# Designing a minibinder against a helix-turn-helix regulator

The target is a helix-turn-helix transcriptional regulator from Actinomycetota.

Target sequence: MNTRVVYEVRRGGDMGAAVAAARRDRGLTQAELAEQLGIDRGYLAAIETGRTNRLIEHLLRALRRLGADVTVTWPAAPSAGASRVDR

Starting binder sequence: SDEQDEEVKSKLRIMKLLMKIFFRALDNLFKDSNPEVSEALEEFREKMAGAFRELDEAHERGEDMTAADVKEIFIERFEEAFEEFYEALKAAS

Here is the predicted structure of the unmutated complex.
Amino acid sequence: MNTRVVYEVRRGGDMGAAVAAARRDRGLTQAELAEQLGIDRGYLAAIETGRTNRLIEHLLRALRRLGADVTVTWPAAPSAGASRVDR
Amino acid sequence: SDEQDEEVKSKLRIMKLLMKIFFRALDNLFKDSNPEVSEALEEFREKMAGAFRELDEAHERGEDMTAADVKEIFIERFEEAFEEFYEALKAAS
């Protein structure tokens, strides 16, 4: 059974928030993720806070005009506290 | 300046990556479309590749452009090319 996080992306800030959430789910710091991606940590920080390239906004708008829904998904972090009692 | 040149190079690299991802999404979205749509998509792709070539060449010639200038020029080219693509889609439907 694979629980997946599904995050809707409507604006560039949503993309940054999704990146931050996925990163935290993997227990990574910004420095660690930036190193894995081969990019500057400051650039990653800017992406995550929504101070990204305005081009992303235009690309997302174009996709919406074409009728596409944009989502980012990733496997949920293992949760020791996720209880079937709560259902 | 050297710092400005690096910012321009970095901006171009990132925008090229974003456009690759974008066109992969469009390829998937229109993978079963008729030849007119496929042709319009290829024209859109070529226009954006052309815009990058123009910006790369301008930078190589030493034109005085900031990363913000490059971004604004590219976004304008994108919007123009996208509107042409969108109109071609409507005509092909």

All structures and outcomes below come from computation, and none is a laboratory measurement.

## Variant 1

Problem: How does the starting binder respond to M to V at position 15, F to Y at 30, E to N at 79 and F to L at 82?

Solution: The calculation strongly disfavors this variant and cannot place it reliably. The original residues touch target L55, H58, A62, R65 and L66. Shortening three of them may loosen the fit, but no single replacement can be blamed.

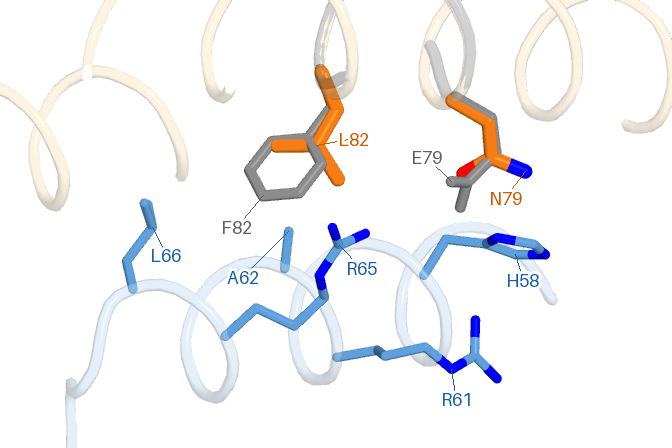
F to L at 82 and E to N at 79, overlaid on the earlier pose near target H58, A62 and L66 (old side chains gray, new orange, target blue). Each close-up shows one of several predicted models, with close polar atoms joined by dashes; only those that persist from model to model count as bonds in the text.

## Variant 2

Problem: What does K to Y at position 11 do?

Solution: The calculation is indifferent, so the starting binder remains the current lead. K11 only grazes target N53, and the tyrosine finds no lasting partner, so little seems to be at stake.

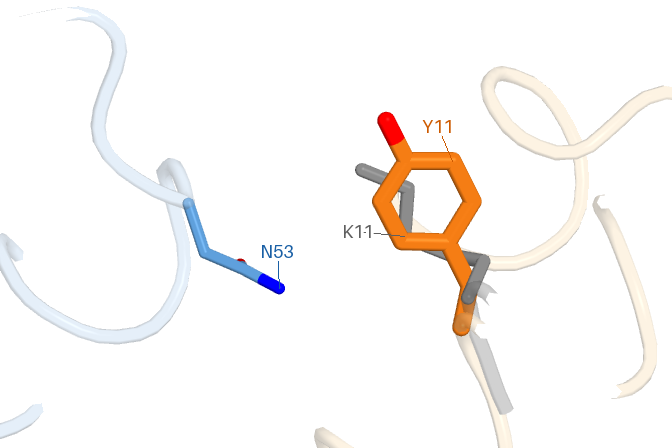
K to Y at 11, with target N53.

## Variant 3

Problem: What follows from F to W at position 74, I to Y at 75, F to W at 82 and E to D at 83?

Solution: The combination is disfavored. Binder Y75 adds a hydrogen bond to the backbone of target L55, but the shorter D83 loses the salt bridge to target R65. Binder L18, M19 and F78 also lose nonpolar contacts, suggesting that the larger rings disturb neighboring packing.

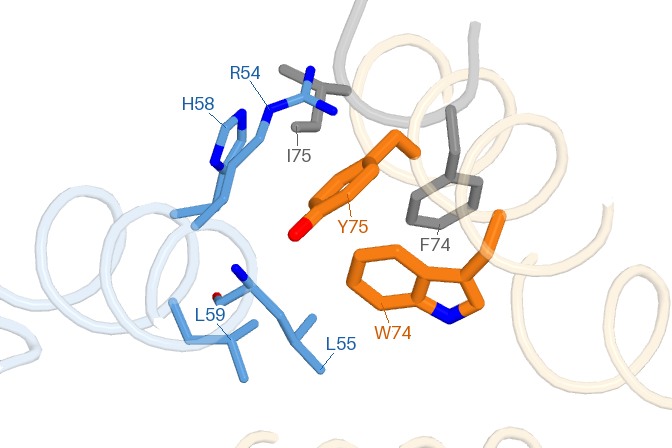
I to Y at 75 and F to W at 74, with target R54, L55 and H58.

## Variant 4

Problem: How does the binder fare with E to D at position 72, I to H at 75, E to N at 83 and F to W at 85?

Solution: It is heavily disfavored, with no dependable binding arrangement. The original glutamates form salt bridges with target R54 and R65, while I75 and F85 meet target L55 and L66. Disturbing charge pairing and packing together may be too much.

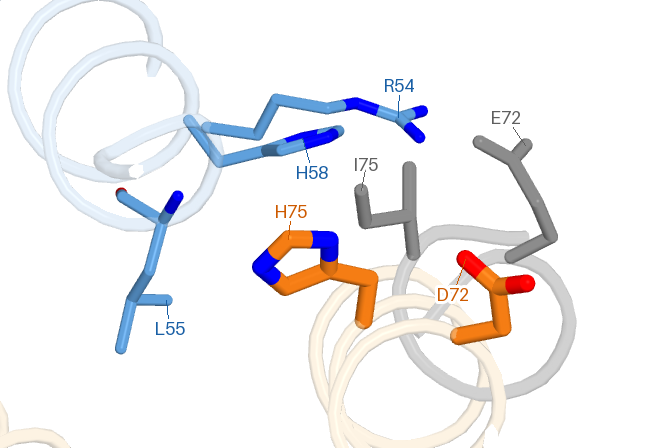
I to H at 75 and E to D at 72, with target R54, L55 and H58.

## Variant 5

Problem: What comes of I to V at position 14, L to K at 26, F to Q at 78 and E to F at 79?

Solution: The calculation strongly disfavors them and leaves the binder's placement uncertain. In the current lead, I14 meets target Y43, while L26 and F78 face a leucine-rich surface. A lysine near target L63 and L66 is one plausible cost, since burying a charge is unfavorable.

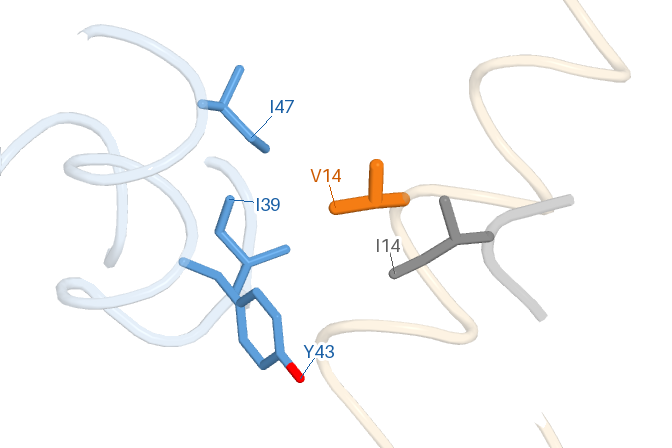
I to V at 14, with target I39, Y43 and I47.

## Variant 6

Problem: What is the effect of E to R at position 6, S to N at 10, M to S at 15 and K to D at 71?

Solution: The calculation favors this variant, and it becomes the current lead with all four replacements. Binder positions 6 and 10 previously had no stable partners. Now R6 forms a salt bridge with target D40, and N10 hydrogen-bonds to the side chain and backbone of D40 while resting against I39 and Y43. Binder R13 also reaches target I39.

S15 gives up most of the methionine's contact with target L55, and D71 only brushes target R54. The new hold on the D40 loop probably explains the gain, though no replacement is tested alone.

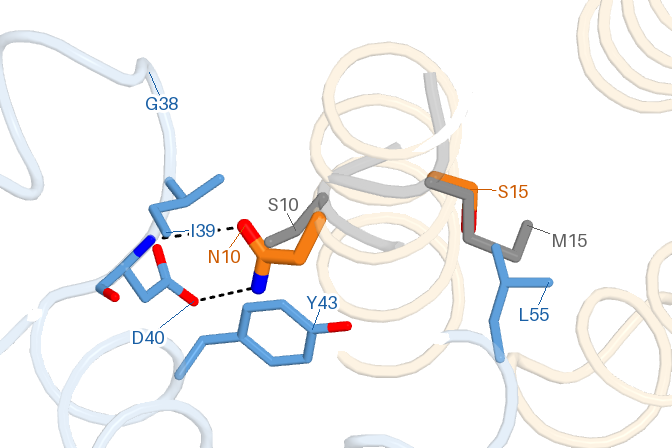
S to N at 10 and M to S at 15, with the old binder overlaid on the new pose near target I39, D40, Y43 and L55.

## Variant 7

Problem: How do F to I at position 22, E to R at 79, F to Y at 85 and L to V at 89 compare with the current lead?

Solution: They are disfavored. Binder I22 keeps target L59 and L63 but misses A62, and R79 lacks the glutamate's hydrogen bond to target H58. Y85 and V89 stay near target L66. The lost contacts may account for the decline.

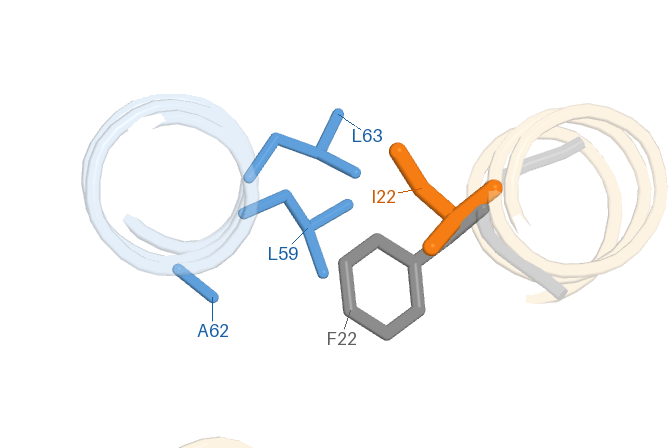
F to I at 22, with target L59, A62 and L63.

## Variant 8

Problem: What happens with N to W at position 10, R to L at 13, F to W at 22 and F to T at 78?

Solution: This set is strongly disfavored. Binder W10 loses the hydrogen bonds to target D40, L13 lets go of target G38 and I39, and the R6 salt bridge disappears. W22 gains a backbone hydrogen bond to target L59, but neither it nor T78 reaches A62. Both the loop and helix contacts appear to suffer.

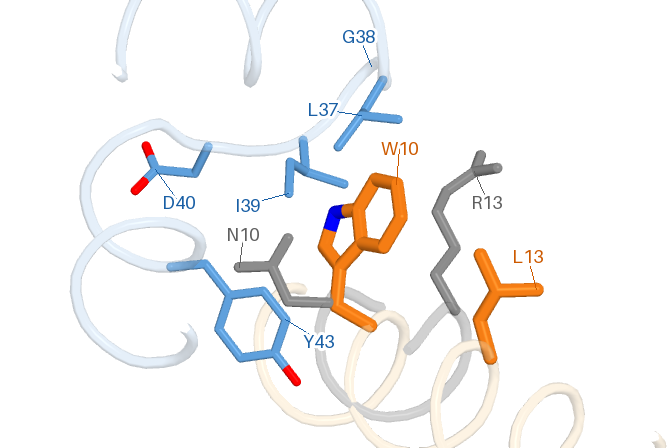
N to W at 10 and R to L at 13, with target G38, I39, D40 and Y43.

## Variant 9

Problem: Where do N to I at position 10, R to S at 13, I to Y at 21 and F to M at 22 leave the design?

Solution: The calculation disfavors it. Binder I10 keeps only target Y43, S13 and Y21 have no consistent partners, and M22 misses target A62. R6 and I14 lose contacts too, so release of the target's D40 loop is again a likely contributor.

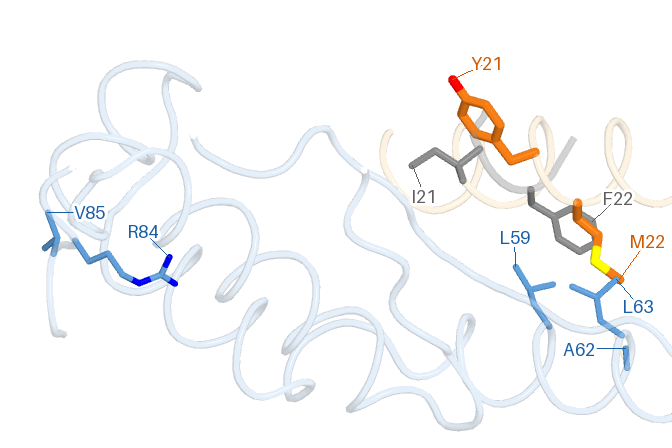
F to M at 22 and I to Y at 21, with target L59, A62 and L63.

## Variant 10

Problem: What results from F to R at position 22, L to R at 26, F to M at 78 and E to K at 79?

Solution: The variant is sharply disfavored, and no trustworthy complex emerges. Binder F22 and L26 face target L59, L63 and L66, which offer an arginine no compensating charge. That mismatch is a reasonable suspect among the four changes.

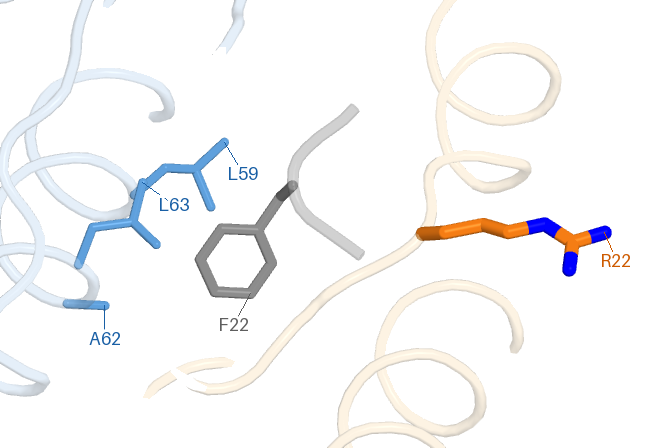
F to R at 22, overlaid on the earlier pose near target L59, A62 and L63.

## Variant 11

Problem: How does the calculation treat N to S at position 10, L to I at 18, F to D at 78 and E to L at 79?

Solution: It shows no real preference, and the current lead stays. Binder S10 retains the backbone hydrogen bond to target D40, and I18 still meets target L55 and I56. D78 gives up target L59 and A62 but takes over hydrogen bonding to H58 from position 79. New contacts from binder E7 and K11 may help offset the losses.

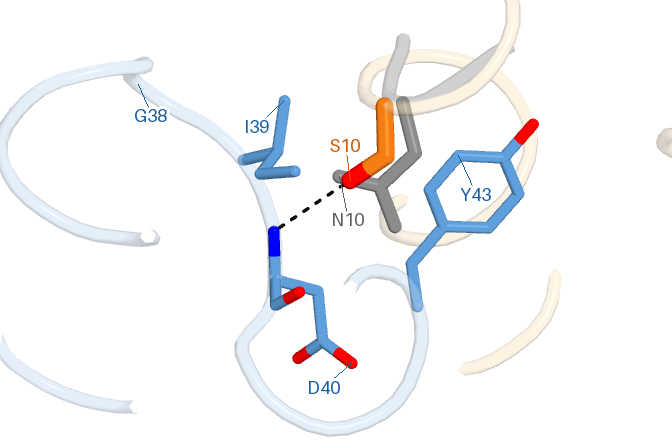
N to S at 10, with target I39, D40 and Y43.

## Variant 12

Problem: What does I to V at position 75 change?

Solution: The variant is neither favored nor disfavored. The shorter valine keeps target R54 and H58 but loses L55. Binder F78 picks up that contact, which may compensate.

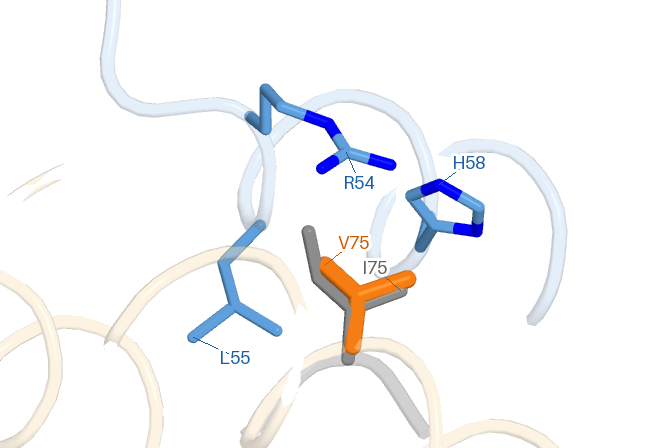
I to V at 75, with target R54, L55 and H58.

## Variant 13

Problem: What about F to W at position 78?

Solution: The outcome is essentially level. Tryptophan covers the same target residues, H58, L59 and A62, while binder L29, I75 and E79 lose some contact. The larger ring seems to fit without adding anything useful.

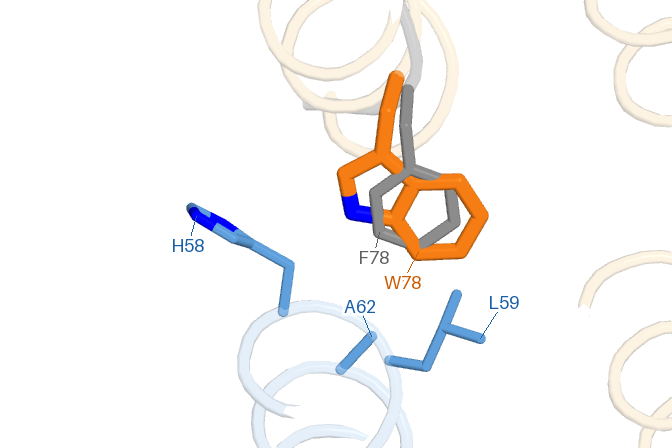
F to W at 78, with target H58, L59 and A62.

## Variant 14

Problem: What do R to K at position 13, L to M at 17, F to Q at 82 and E to R at 83 produce?

Solution: The calculation rates this about even with the current lead. Binder K13 preserves the hydrogen bond to the backbone of target G38, and M17 still skims target L37. Q82 loses target R65 and L66, and R83 abandons the R65 salt bridge, so those contacts appear dispensable in this combination.

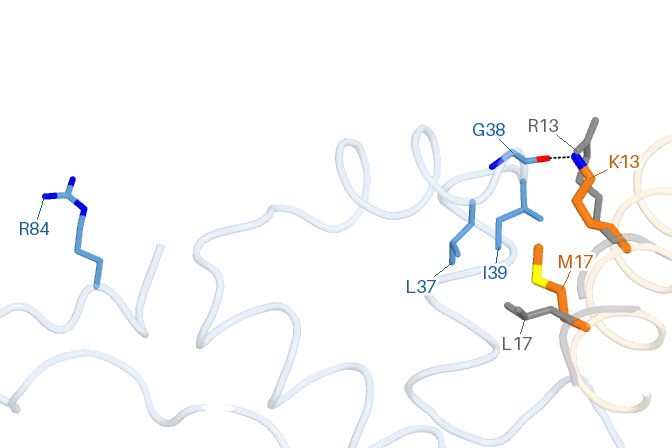
R to K at 13 and L to M at 17, with target L37, G38 and I39.

## Variant 15

Problem: How do L to W at position 18, I to T at 75, F to M at 85 and Y to R at 86 fare?

Solution: They leave the calculation's preference about unchanged. Binder W18 trades target L55 for target M15 while keeping I56, and T75 and M85 retain their partners. R86 leaves target L66 and sits near the like-charged R65. The contacts do not explain why this costs so little.

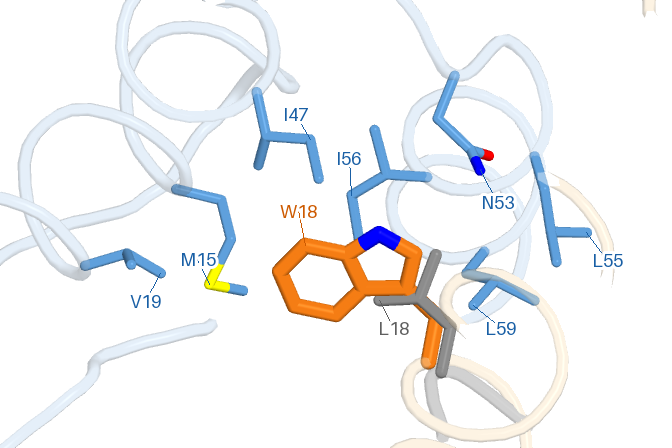
L to W at 18, with target M15, L55 and I56.

## Variant 16

Problem: What follows from N to L at position 10, L to D at 29, E to L at 79 and F to P at 85?

Solution: The calculation strongly disfavors the variant and cannot settle on a placement. A leucine side chain cannot hydrogen-bond to target D40, aspartate brings charge toward target L66, and proline may disrupt the binder's third helix. Any of these could contribute.

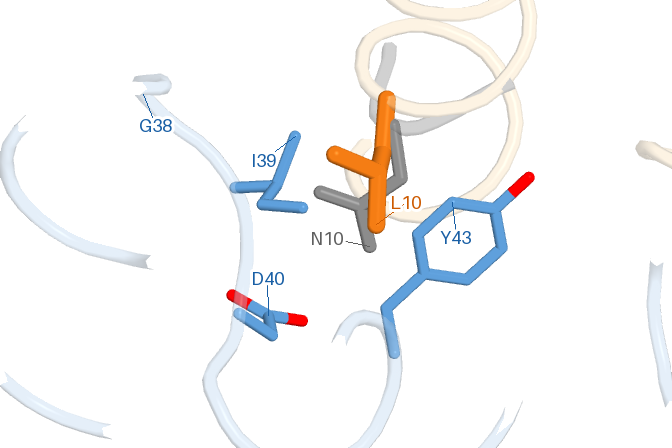
N to L at 10, overlaid on the earlier pose near target I39, D40 and Y43.

## Variant 17

Problem: What is the effect of L to S at position 17?

Solution: This single replacement is disfavored. Binder L17 only brushes target L37, yet with serine there, binder N10 loses its backbone hydrogen bond to target D40 and R13 loses packing against target G38. The leucine may support its neighbors, or help stabilize their helix.

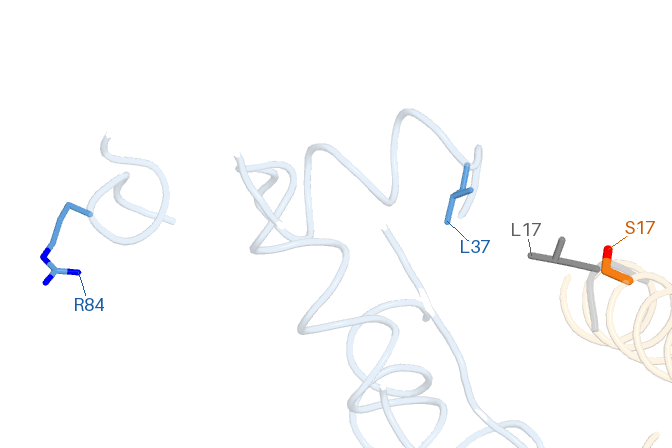
L to S at 17, with target L37.

## Variant 18

Problem: What does K to Y at position 11 do in the current lead?

Solution: Here it is favored, and the variant becomes the current lead. Where K11 grazed target Y43, the tyrosine rests against target N53, and binder D71 now forms a salt bridge with target R54. The same replacement was neutral in variant 2, so its value appears to depend on the changes adopted in variant 6.

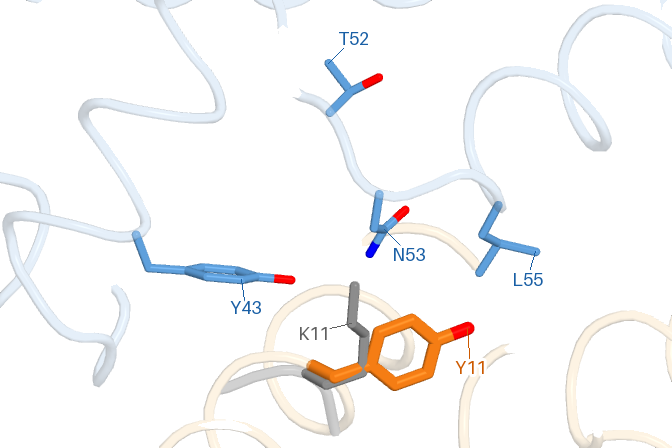
K to Y at 11, with target Y43, T52 and N53.

## Variant 19

Problem: What comes of I to S at position 14, L to M at 26, D to E at 71 and I to T at 75?

Solution: The calculation disfavors them. Binder S14 hydrogen-bonds to target Y43 and N53 but gives up I39 and I47. E71 exchanges the salt bridge with target R54 for a backbone hydrogen bond, and T75 loses R54. These new bonds, and M26's closer contact with target L66, apparently fail to repay the losses.

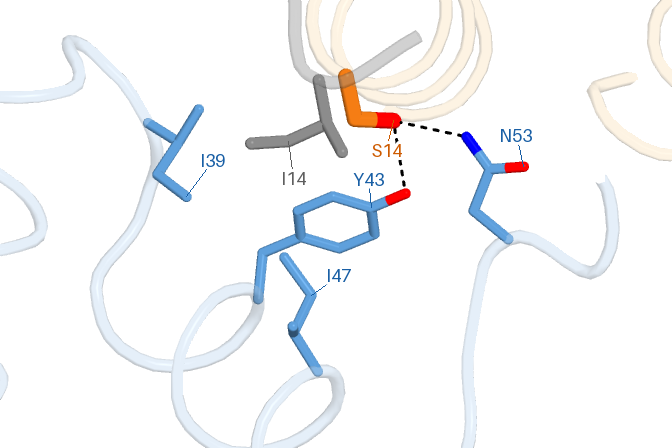
I to S at 14, with target I39, Y43, I47 and N53.

## What this target wants from a binder

The best design is variant 18, which carries R6, N10, Y11, S15 and D71. The calculation strongly favors it over the starting binder and predicts its interface with confidence.

Final binder sequence: SDEQDREVKNYLRISKLLMKIFFRALDNLFKDSNPEVSEALEEFREKMAGAFRELDEAHERGEDMTAADVDEIFIERFEEAFEEFYEALKAAS

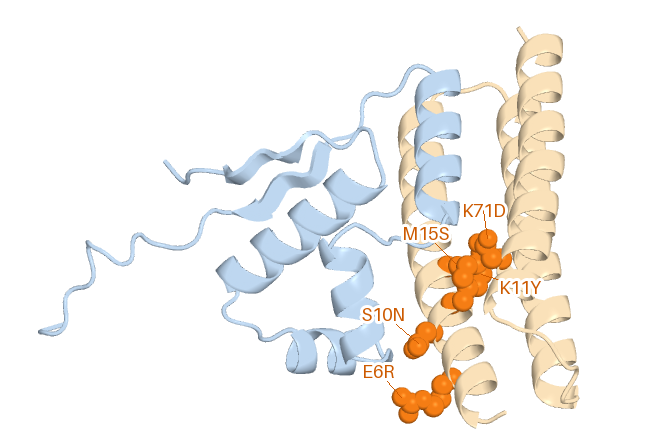
The final complex, with the target pale blue, the binder pale orange and the replaced side chains as orange spheres.

The predictions favor a hold on the target's G38 to D40 loop: arginine at binder position 6, a small hydrogen-bonding residue such as asparagine at 10, and arginine or lysine at 13. Nonpolar I14 covers target I39, Y43 and I47, and a leucine-sized nonpolar residue at 17 seems to support this region. With these in place, tyrosine at 11 is favored, joining S15 at target N53 while D71 pairs with target R54.

The other main contact is the target's leucine-rich helix, from L55 to L66, covered by binder L18, M19, F22, F30, F74, I75, F78, F82, F85 and Y86. Every variant replacing F22 is disfavored, though always alongside other changes. Positions 18, 75, 78 and 82 accept some alternatives, and the polar contacts of E79 and E83 can be lost in some combinations.

The predictions argue against serine at 17 and, less directly, against nonpolar residues at 10, serine at 14, charges at 22, 26 or 29, and proline at 85.